A tyrosine in a loop of the nucleotide-binding protein Synpcc7942_0865, from Synechococcus elongatus, was the landmark of an otherwise largely helical site. A 94-residue minibinder was modelled against this surface.

Target: MATASSFDVVSDFDQQELVNAVDQARREITNRYDLKDSATTLELTAETLTINTDSEFSLDAVVTLLQTKVAKRNLSLKIFDFGKVETASGNRVRQVITLQRGLSSELAKDLSKQIRDQFKKVQVSIQGDALRVSAKSKDDLQTVIQYLKQQDVPAPLQFTNYR

Starting binder: GAREFFNVLREAARAFREEKGMAEERLEELEAIFDEFEGKDLADAETAKMLGFRIRKVLKASEETVPAVDIAFFAEELQDQLQAYFEEQRRARQ

Backbone model:
């Protein structure tokens, strides 16, 4: 571990691993007795994953399958923000999943407040979709990291950019 | 046979409860579903789809006490067993 007077709190995930998980899901959909005739599509972009399928029964099966492939590739399921299930053209069902990358403004503010309230010797600034935590003591920084690891945060956190 | 297949599922559900802490009520619901479907024709695709759906509904309710990732892995295990059994039953009818 490098000597540092600061580090960043970020929330990110490997897009290529998500692409691979979705590809695995597409292949399984073509073989499963309950999904092979559903004409299910999975449309993945950098920001969303859209499921279009033939029924809420199939949608339920697809979501479960997708979460399994994602988990097997060590991606956090917290990256998924599930939209409402909607009726689509042709009596189909559609659901848009927003992919959560970076700390939201609300989460960044909440975590910043928690850190400042708990650790009077550290400084916290919001840097776009990340936090920068700084202190005179490397030990204080490690204590902040351990604190954040213990919190049930609605995003996968990484601690990086040690200075 | 059907009895043997559903006994495999029952043992898997019991192991899942022991290892991951699924609530006893959820295990009872799964076992009731297994009892109900043991007498049904799983070579019929709509019946097999309904079994899968009923199982997943109970597993989603378990998310209150079991992490979602553990639910996902268990759901995959059960789905793999059901896929294999369905294919076996369809081939036996042909």
């Amino acid at each position: 571990m490098a000597t540092a007077s600061s580090f960043d709190v970020v929330s990110d995930f490997d897009q290529q691993e998500l692409v691979n998980a979705v590809d695995q899901a597409r292949r399984e959909i073509t073989n499963r007795y309950d999904l092979k005739d559903s004409a299910t599509t999975l449309e993945l972009t950098a920001e969303t994953l859209t499921i279009n399928t033939d029924s809420e029964f199939s949608l339920d099966a697809v979501v479960t399958l997708l979460q399994t492939k994602v988990a097997k590739r060590n991606l956090s399921l917290k990256i998924f923000d599930f939209g409402k299930v909607e009726t689509a053209s042709g009596n189909r069902v559609r659901q848009v999943i927003t992919l959560q990358r970076g700390l939201s403004s609300e989460l960044a503010k909440d975590l910043s407040k928690q850190i400042r309230d708990q650790f009077k010797k550290v400084q916290v600034s919001i840097q776009g979709d990340a936090l920068r935590v700084s202190a005179k003591s490397k030990d204080d920084l490690q204590t902040v990291i351990q604190y954040l690891k213990q919190q049930d945060v609605p995003a996968p956190l990484q601690f990086t950019n040690y200075r | 046979g059907a009895r043997e297949f559903f006994n495999v599922l029952r043992e898997a559900a019991r192991a899942f409860r022991e290892e991951k802490g699924m609530a006893e009520e959820r295990l009872e619901e799964l076992e009731a579903i297994f009892d109900e479907f043991e007498g049904k024709d799983l070579a019929d695709a709509e019946t097999a789809k309904m079994l899968g759906f009923r199982i997943r509904k109970v597993l989603k309710a378990s998310e209150e006490t079991v992490p979602a990732v553990d639910i996902a892995f268990f759901a995959e295990e059960l789905q793999d067993q059901l896929q294999a059994y369905f294919e076996e039953q369809r081939r036996a009818r042909q």

The binder's third and fourth helices gathered around that tyrosine, target Y33. The third also met target F57 and D60, while the fourth reached target R32 and the stretch from Q67 to K72. All structures and outcomes here came from computation, and none was checked by experiment. Each candidate carried mutations in the binder and was compared with the template, the best design up to that point.

## Candidate 1

In A45W/F53R/A72N/Q79Y, the original residues had respectively grazed target Y33, rested on F57, met Q67 and T68, and hydrogen-bonded to R32. The set was predicted to weaken binding greatly. Binder N72 gained a hydrogen bond to target Q67, but position 79 lost its bond to target R32, and binder A48 its backbone bond to target Y33. No single mutation could be blamed.

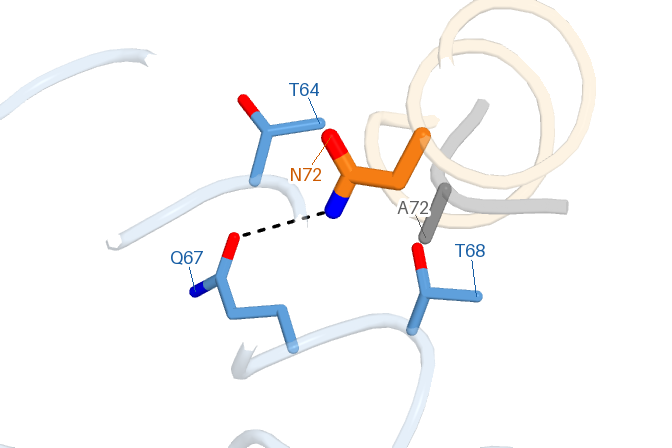
A72N beside target T64, Q67 and T68, with the old side chain gray, the new one orange and target residues blue. In every panel, a dashed line is a polar contact in that particular model; the discussion ignores those that don't recur across predictions.

## Candidate 2

F53Y added a hydroxyl to a ring lying against target F57. Predicted binding weakened. The tyrosine also reached target D60, while binder K60 lost its salt bridge there and binder Q79 its hydrogen bond to target R32. In this setting, the hydroxyl may have disturbed the polar network.

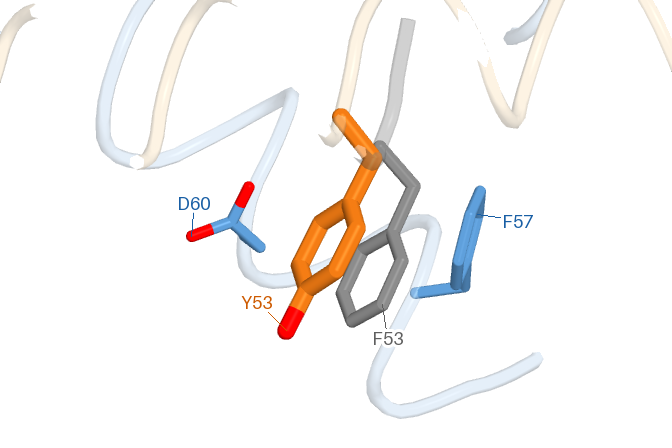
F53Y with target F57 and D60.

## Candidate 3

A48I/F73T/E76Y/Q83E changed two residues bonded to the target's Y33 loop, a phenylalanine against target A71 and K72, and a glutamate paired with target K69 and K72. A large loss of affinity was predicted. Binder Y76 found hydrogen bonds to target E28 and K69, but positions 48 and 83 lost theirs to the loop and binder T73 made little contact. The losses probably outweighed the gains.

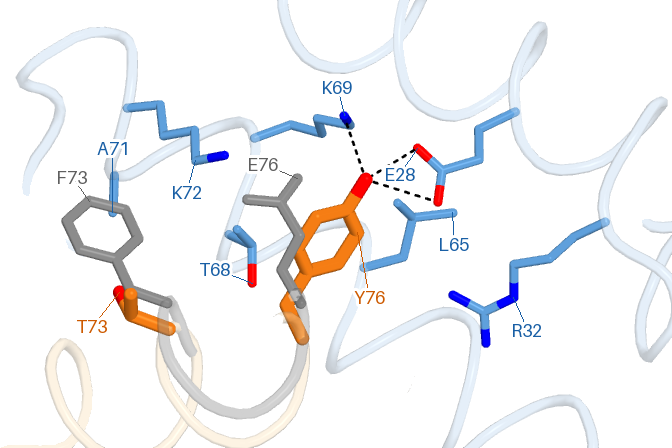
E76Y/F73T among target E28, L65, T68, K69 and K72.

## Candidate 4

K49N shortened a third-helix side chain that lay along target Y33 and D34. It was predicted to weaken binding. Asparagine scarcely reached either residue, and binder A48 lost its backbone bond to target Y33, suggesting that a longer chain helped seat the loop.

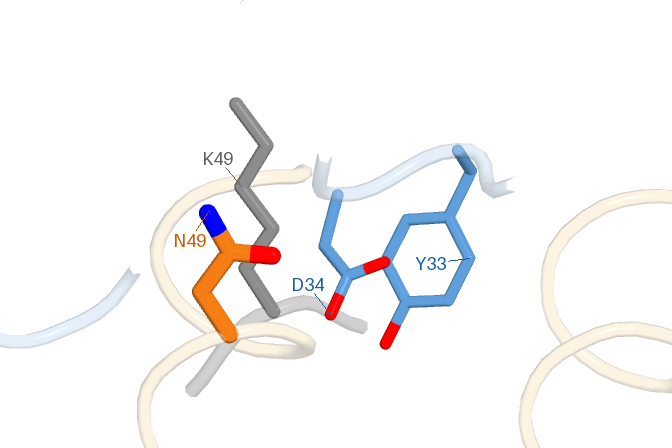
K49N near target Y33 and D34.

## Candidate 5

A45L/F53Y/K57Q/F73I replaced an alanine grazing target Y33, the ring on target F57, a lysine with no steady partner, and the ring on target A71 and K72. The combination was predicted to strengthen binding and became the template.

Binder L45 settled against target Y33, binder Y53 spanned target F57 and D60, and binder Q57 hydrogen-bonded to that aspartate, although binder I73 only brushed target K72. Since F53Y alone had been unfavorable, its companions presumably offset or altered its effect.

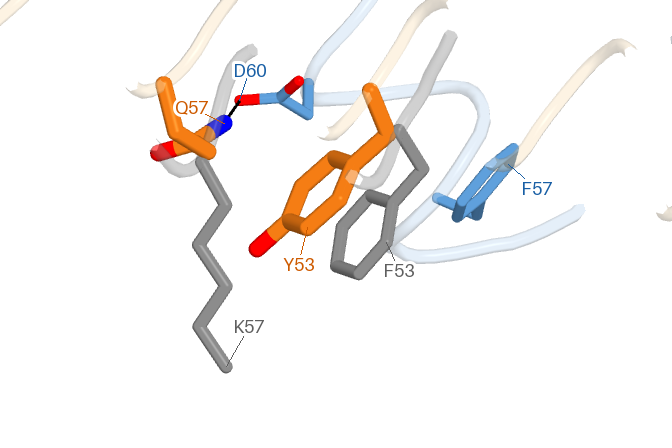
F53Y/K57Q facing target F57 and D60.

## Candidate 6

K49L/Y53N/L82P/F86I altered third-helix contacts with target D34, F57 and D60, and fourth-helix residues beside target Y33. Modelled binding was far weaker, and the binder could not be placed reliably. Proline may have disrupted the fourth helix, though its effect was not isolated.

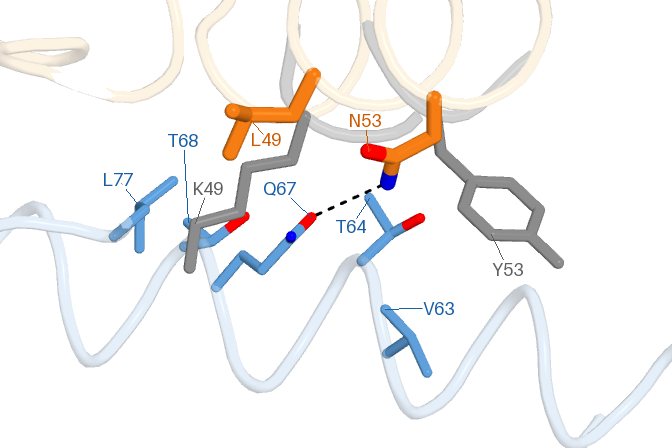
K49L/Y53N near target T64, Q67 and T68, with the old binder laid onto the new pose.

## Candidate 7

Q83H replaced a glutamine that touched target R32 and hydrogen-bonded to the target backbone at N31 and Y33. Predicted binding hardly changed, and the template stayed. Histidine gave up the hydrogen bonds but still lay against target R32 and Y33, where ring packing may have compensated.

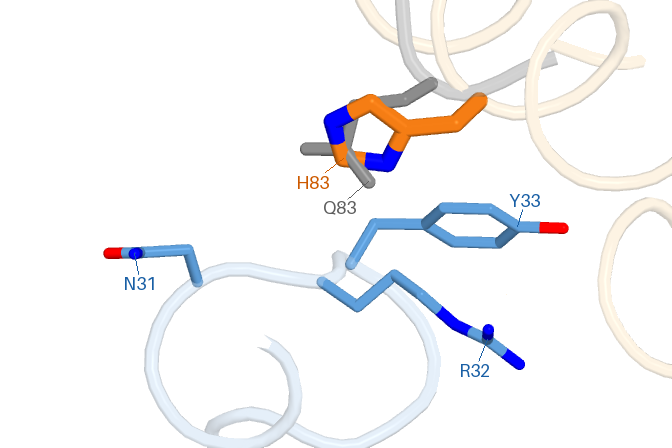
Q83H beside target N31, R32 and Y33.

## Candidate 8

L82Y enlarged a fourth-helix residue that only skimmed target Y33. The prediction was weaker binding. Although the new ring pressed against target Y33, binder A48 and Q83 lost their hydrogen bonds to that residue. The added bulk may have nudged the loop out of position.

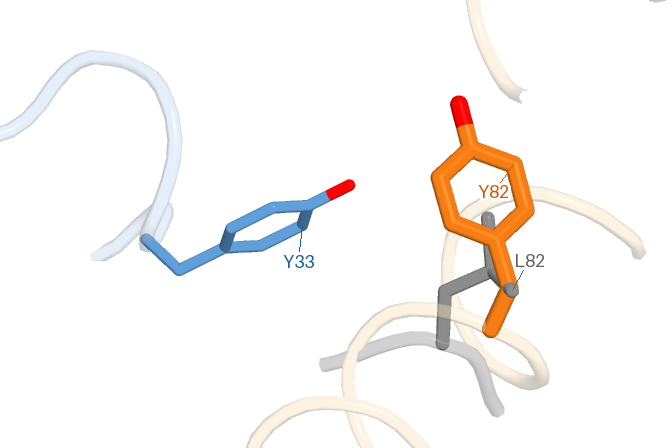
L82Y with target Y33.

## Candidate 9

E76Y removed a glutamate that touched target T68 and bridged to target K69 and K72, but sat near the like charge of target E28. Binding was predicted to stay about the same, and the mutation was not kept. Tyrosine hydrogen-bonded to target E28 and K69 and rested on target L65 and T68, apparently a fair exchange for the salt bridges.

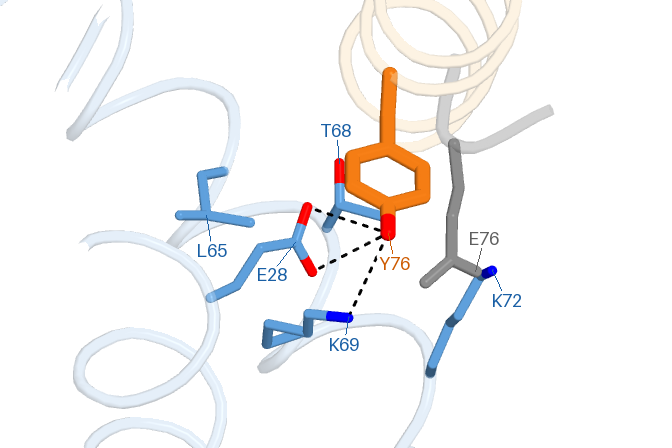
E76Y among target E28, L65, T68, K69 and K72.

## Candidate 10

Q57K restored the starting lysine in place of the glutamine bonded to target D60. This reversal was predicted to weaken binding. Despite its complementary charge, the lysine hardly reached the aspartate, and binder R56 and K60 lost their salt bridges to it. A neutral donor probably suited this already positive patch of the binder better, and the comparison supported a role for K57Q in candidate 5.

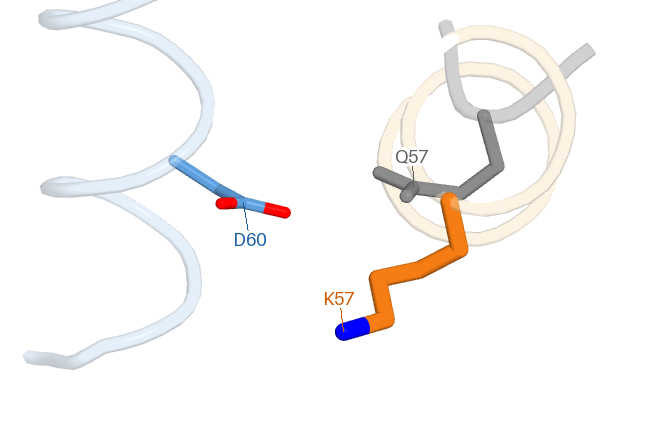
Q57K near target D60.

## Candidate 11

K49Y/A68I/E76F/L82F put bulkier groups at positions that had respectively touched target D34, grazed L77, paired with K69 and K72, and skimmed Y33. Predicted affinity fell sharply. No dependable arrangement of the complex emerged, so contacts could not explain the result.

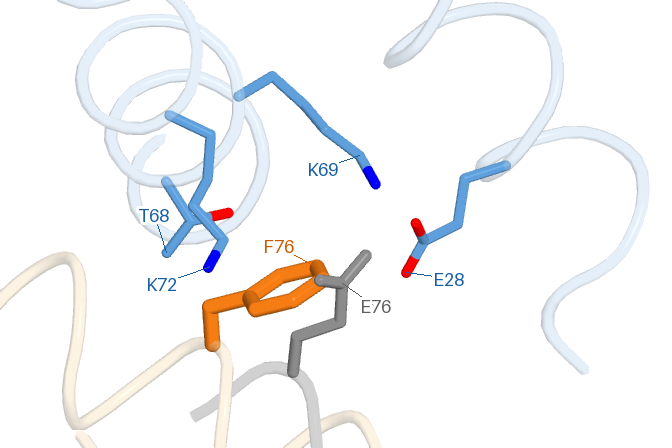
E76F with target E28, T68, K69 and K72.

## Candidate 12

V69A trimmed a fourth-helix residue in marginal contact with target A71. It was predicted to strengthen binding and was carried forward. The alanine only grazed target A71 and L77, but binder I73 now rested against target K72. Removing bulk may have let the helix sit more snugly.

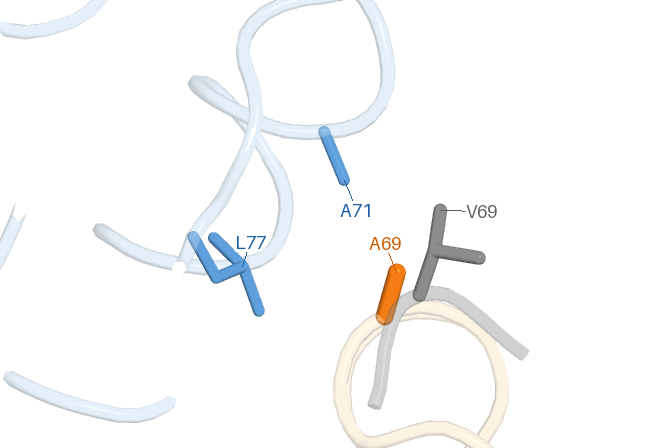
V69A near target A71 and L77, with the old binder laid onto the new pose.

## Candidate 13

M50K/I71V/Q81Y/F86V changed a methionine on target F57, two residues without steady target contacts, and a phenylalanine on target Y33. Computed binding was essentially unchanged, so the template stood. Binder K50 retained little contact with target F57, while binder V86 still met target Y33. These positions seemed tolerant, although opposing effects could have cancelled.

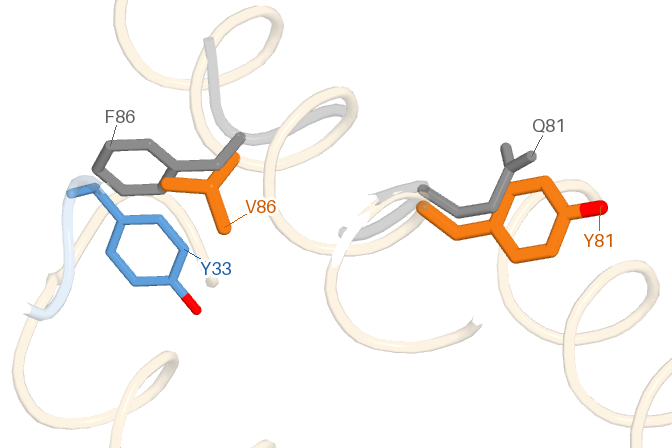
F86V/Q81Y with target Y33.

## Candidate 14

A68E placed a charge where alanine had lightly touched target L77. Binding was expected to weaken. The glutamate hydrogen-bonded to target Q67 and lay against target L77, while binder E76 switched from target R32 to target K69 and K72. That rearrangement, or a carboxylate beside a leucine, may have cost more than the new bond repaid.

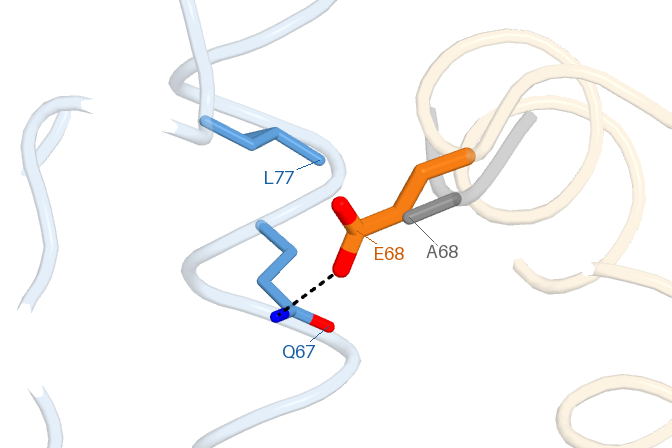
A68E beside target Q67 and L77.

## Candidate 15

L45V/Y53D/A72R/F86L replaced two side chains on target Y33, the ring on target F57 and D60, and the alanine by target Q67 and T68. Together they were predicted to weaken binding severely, leaving the binder's placement uncertain. An aspartate facing target D60 and an arginine in a close-fitting position were plausible causes.

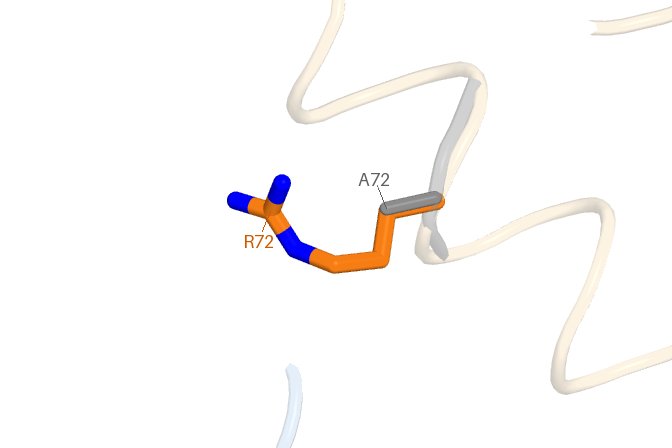
A72R, with the old binder laid onto the new pose and no target residue near enough to draw.

## Candidate 16

A72V enlarged the alanine that touched target Q67 and made a backbone hydrogen bond to target T68. Predicted binding strengthened slightly, and this candidate became the template. Valine preserved those contacts and added packing against target T64 and T68, probably filling a shallow space between the threonines.

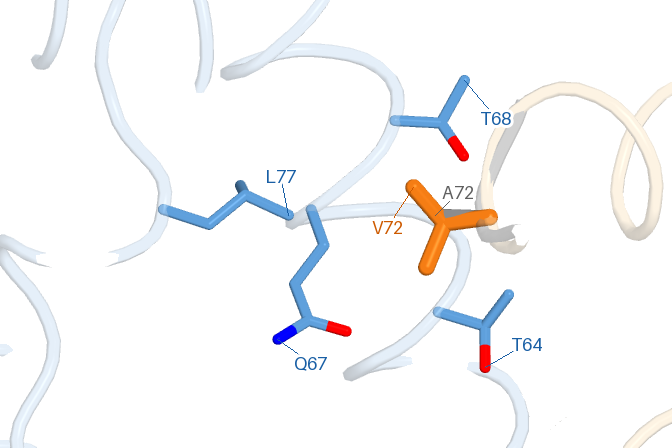
A72V among target T64, Q67, T68 and L77.

## Candidate 17

K49M exchanged the lysine lying on target D34 for an uncharged chain of similar reach. With no appreciable change in predicted binding, it was not adopted. Methionine kept that contact and also met target F57. Taken with K49N, this suggested that length mattered more than charge here.

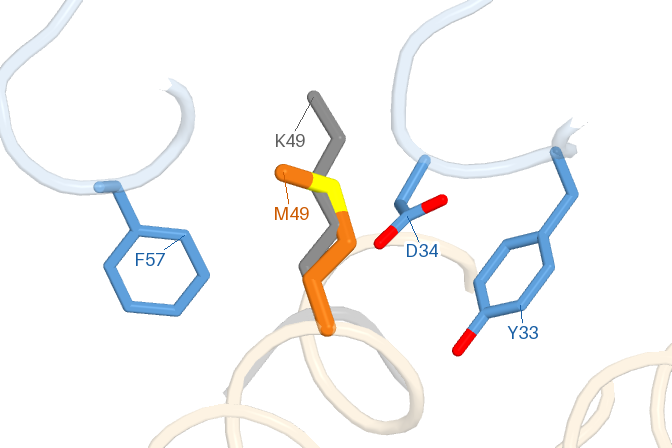
K49M with target Y33, D34 and F57.

## Candidate 18

F86V, now on its own, removed a fourth-helix ring resting on target Y33. Modelled affinity held about level, and the template was retained. Valine still reached the tyrosine, implying that an aromatic partner was unnecessary at this position.

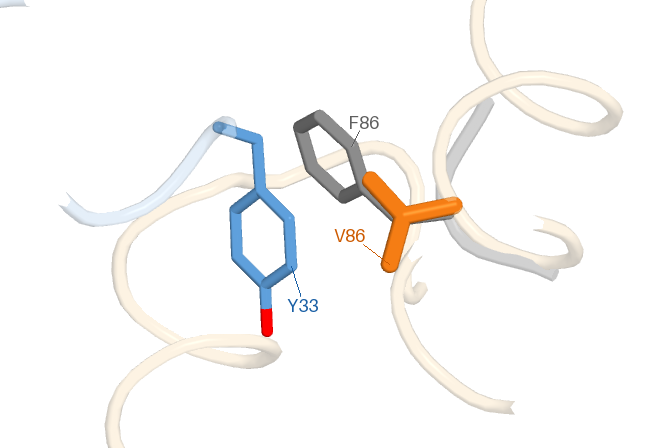
F86V beside target Y33.

## What the target favored

The best design overall was candidate 16, carrying A45L/F53Y/K57Q/V69A/A72V/F73I. It was predicted to bind far more strongly than the starting binder, through a confidently modelled interface.

Final binder: GAREFFNVLREAARAFREEKGMAEERLEELEAIFDEFEGKDLADLETAKMLGYRIRQVLKASEETVPAADIVIFAEELQDQLQAYFEEQRRARQ

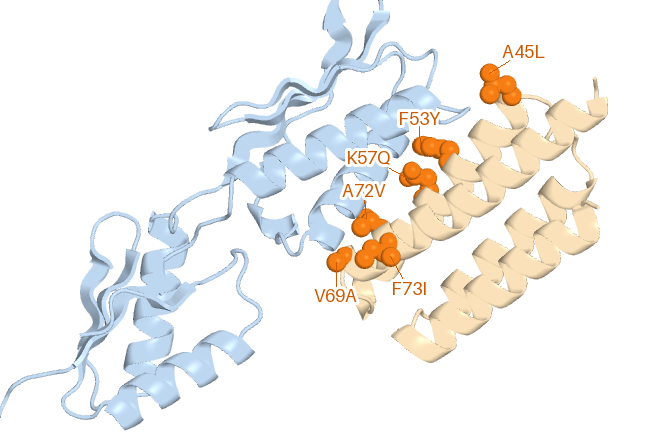
The final complex, with the target pale blue, the binder pale orange and side chains differing from the start as orange spheres.

Around target Y33, the predictions favored a nonpolar surround of binder L45, A48, L82 and F86 that preserved the backbone hydrogen bond from position 48. Binder position 49 did better with a long side chain, while position 86 accepted valine and position 83 histidine. At target F57 and D60, the favored binder combined an aromatic ring at 53 and salt bridges from R56 and K60 with a neutral hydrogen-bond donor at 57.

Along the target helix from T64 to K72, the models preferred small binder residues: alanine at 68 and 69 and, by a slight margin, valine at 72. Binder position 76 took glutamate or tyrosine about equally well. The predictions argued against lysine at 57, glutamate at 68, asparagine at 49 and tyrosine at 82, each of which came with the loss of established polar contacts elsewhere in the interface.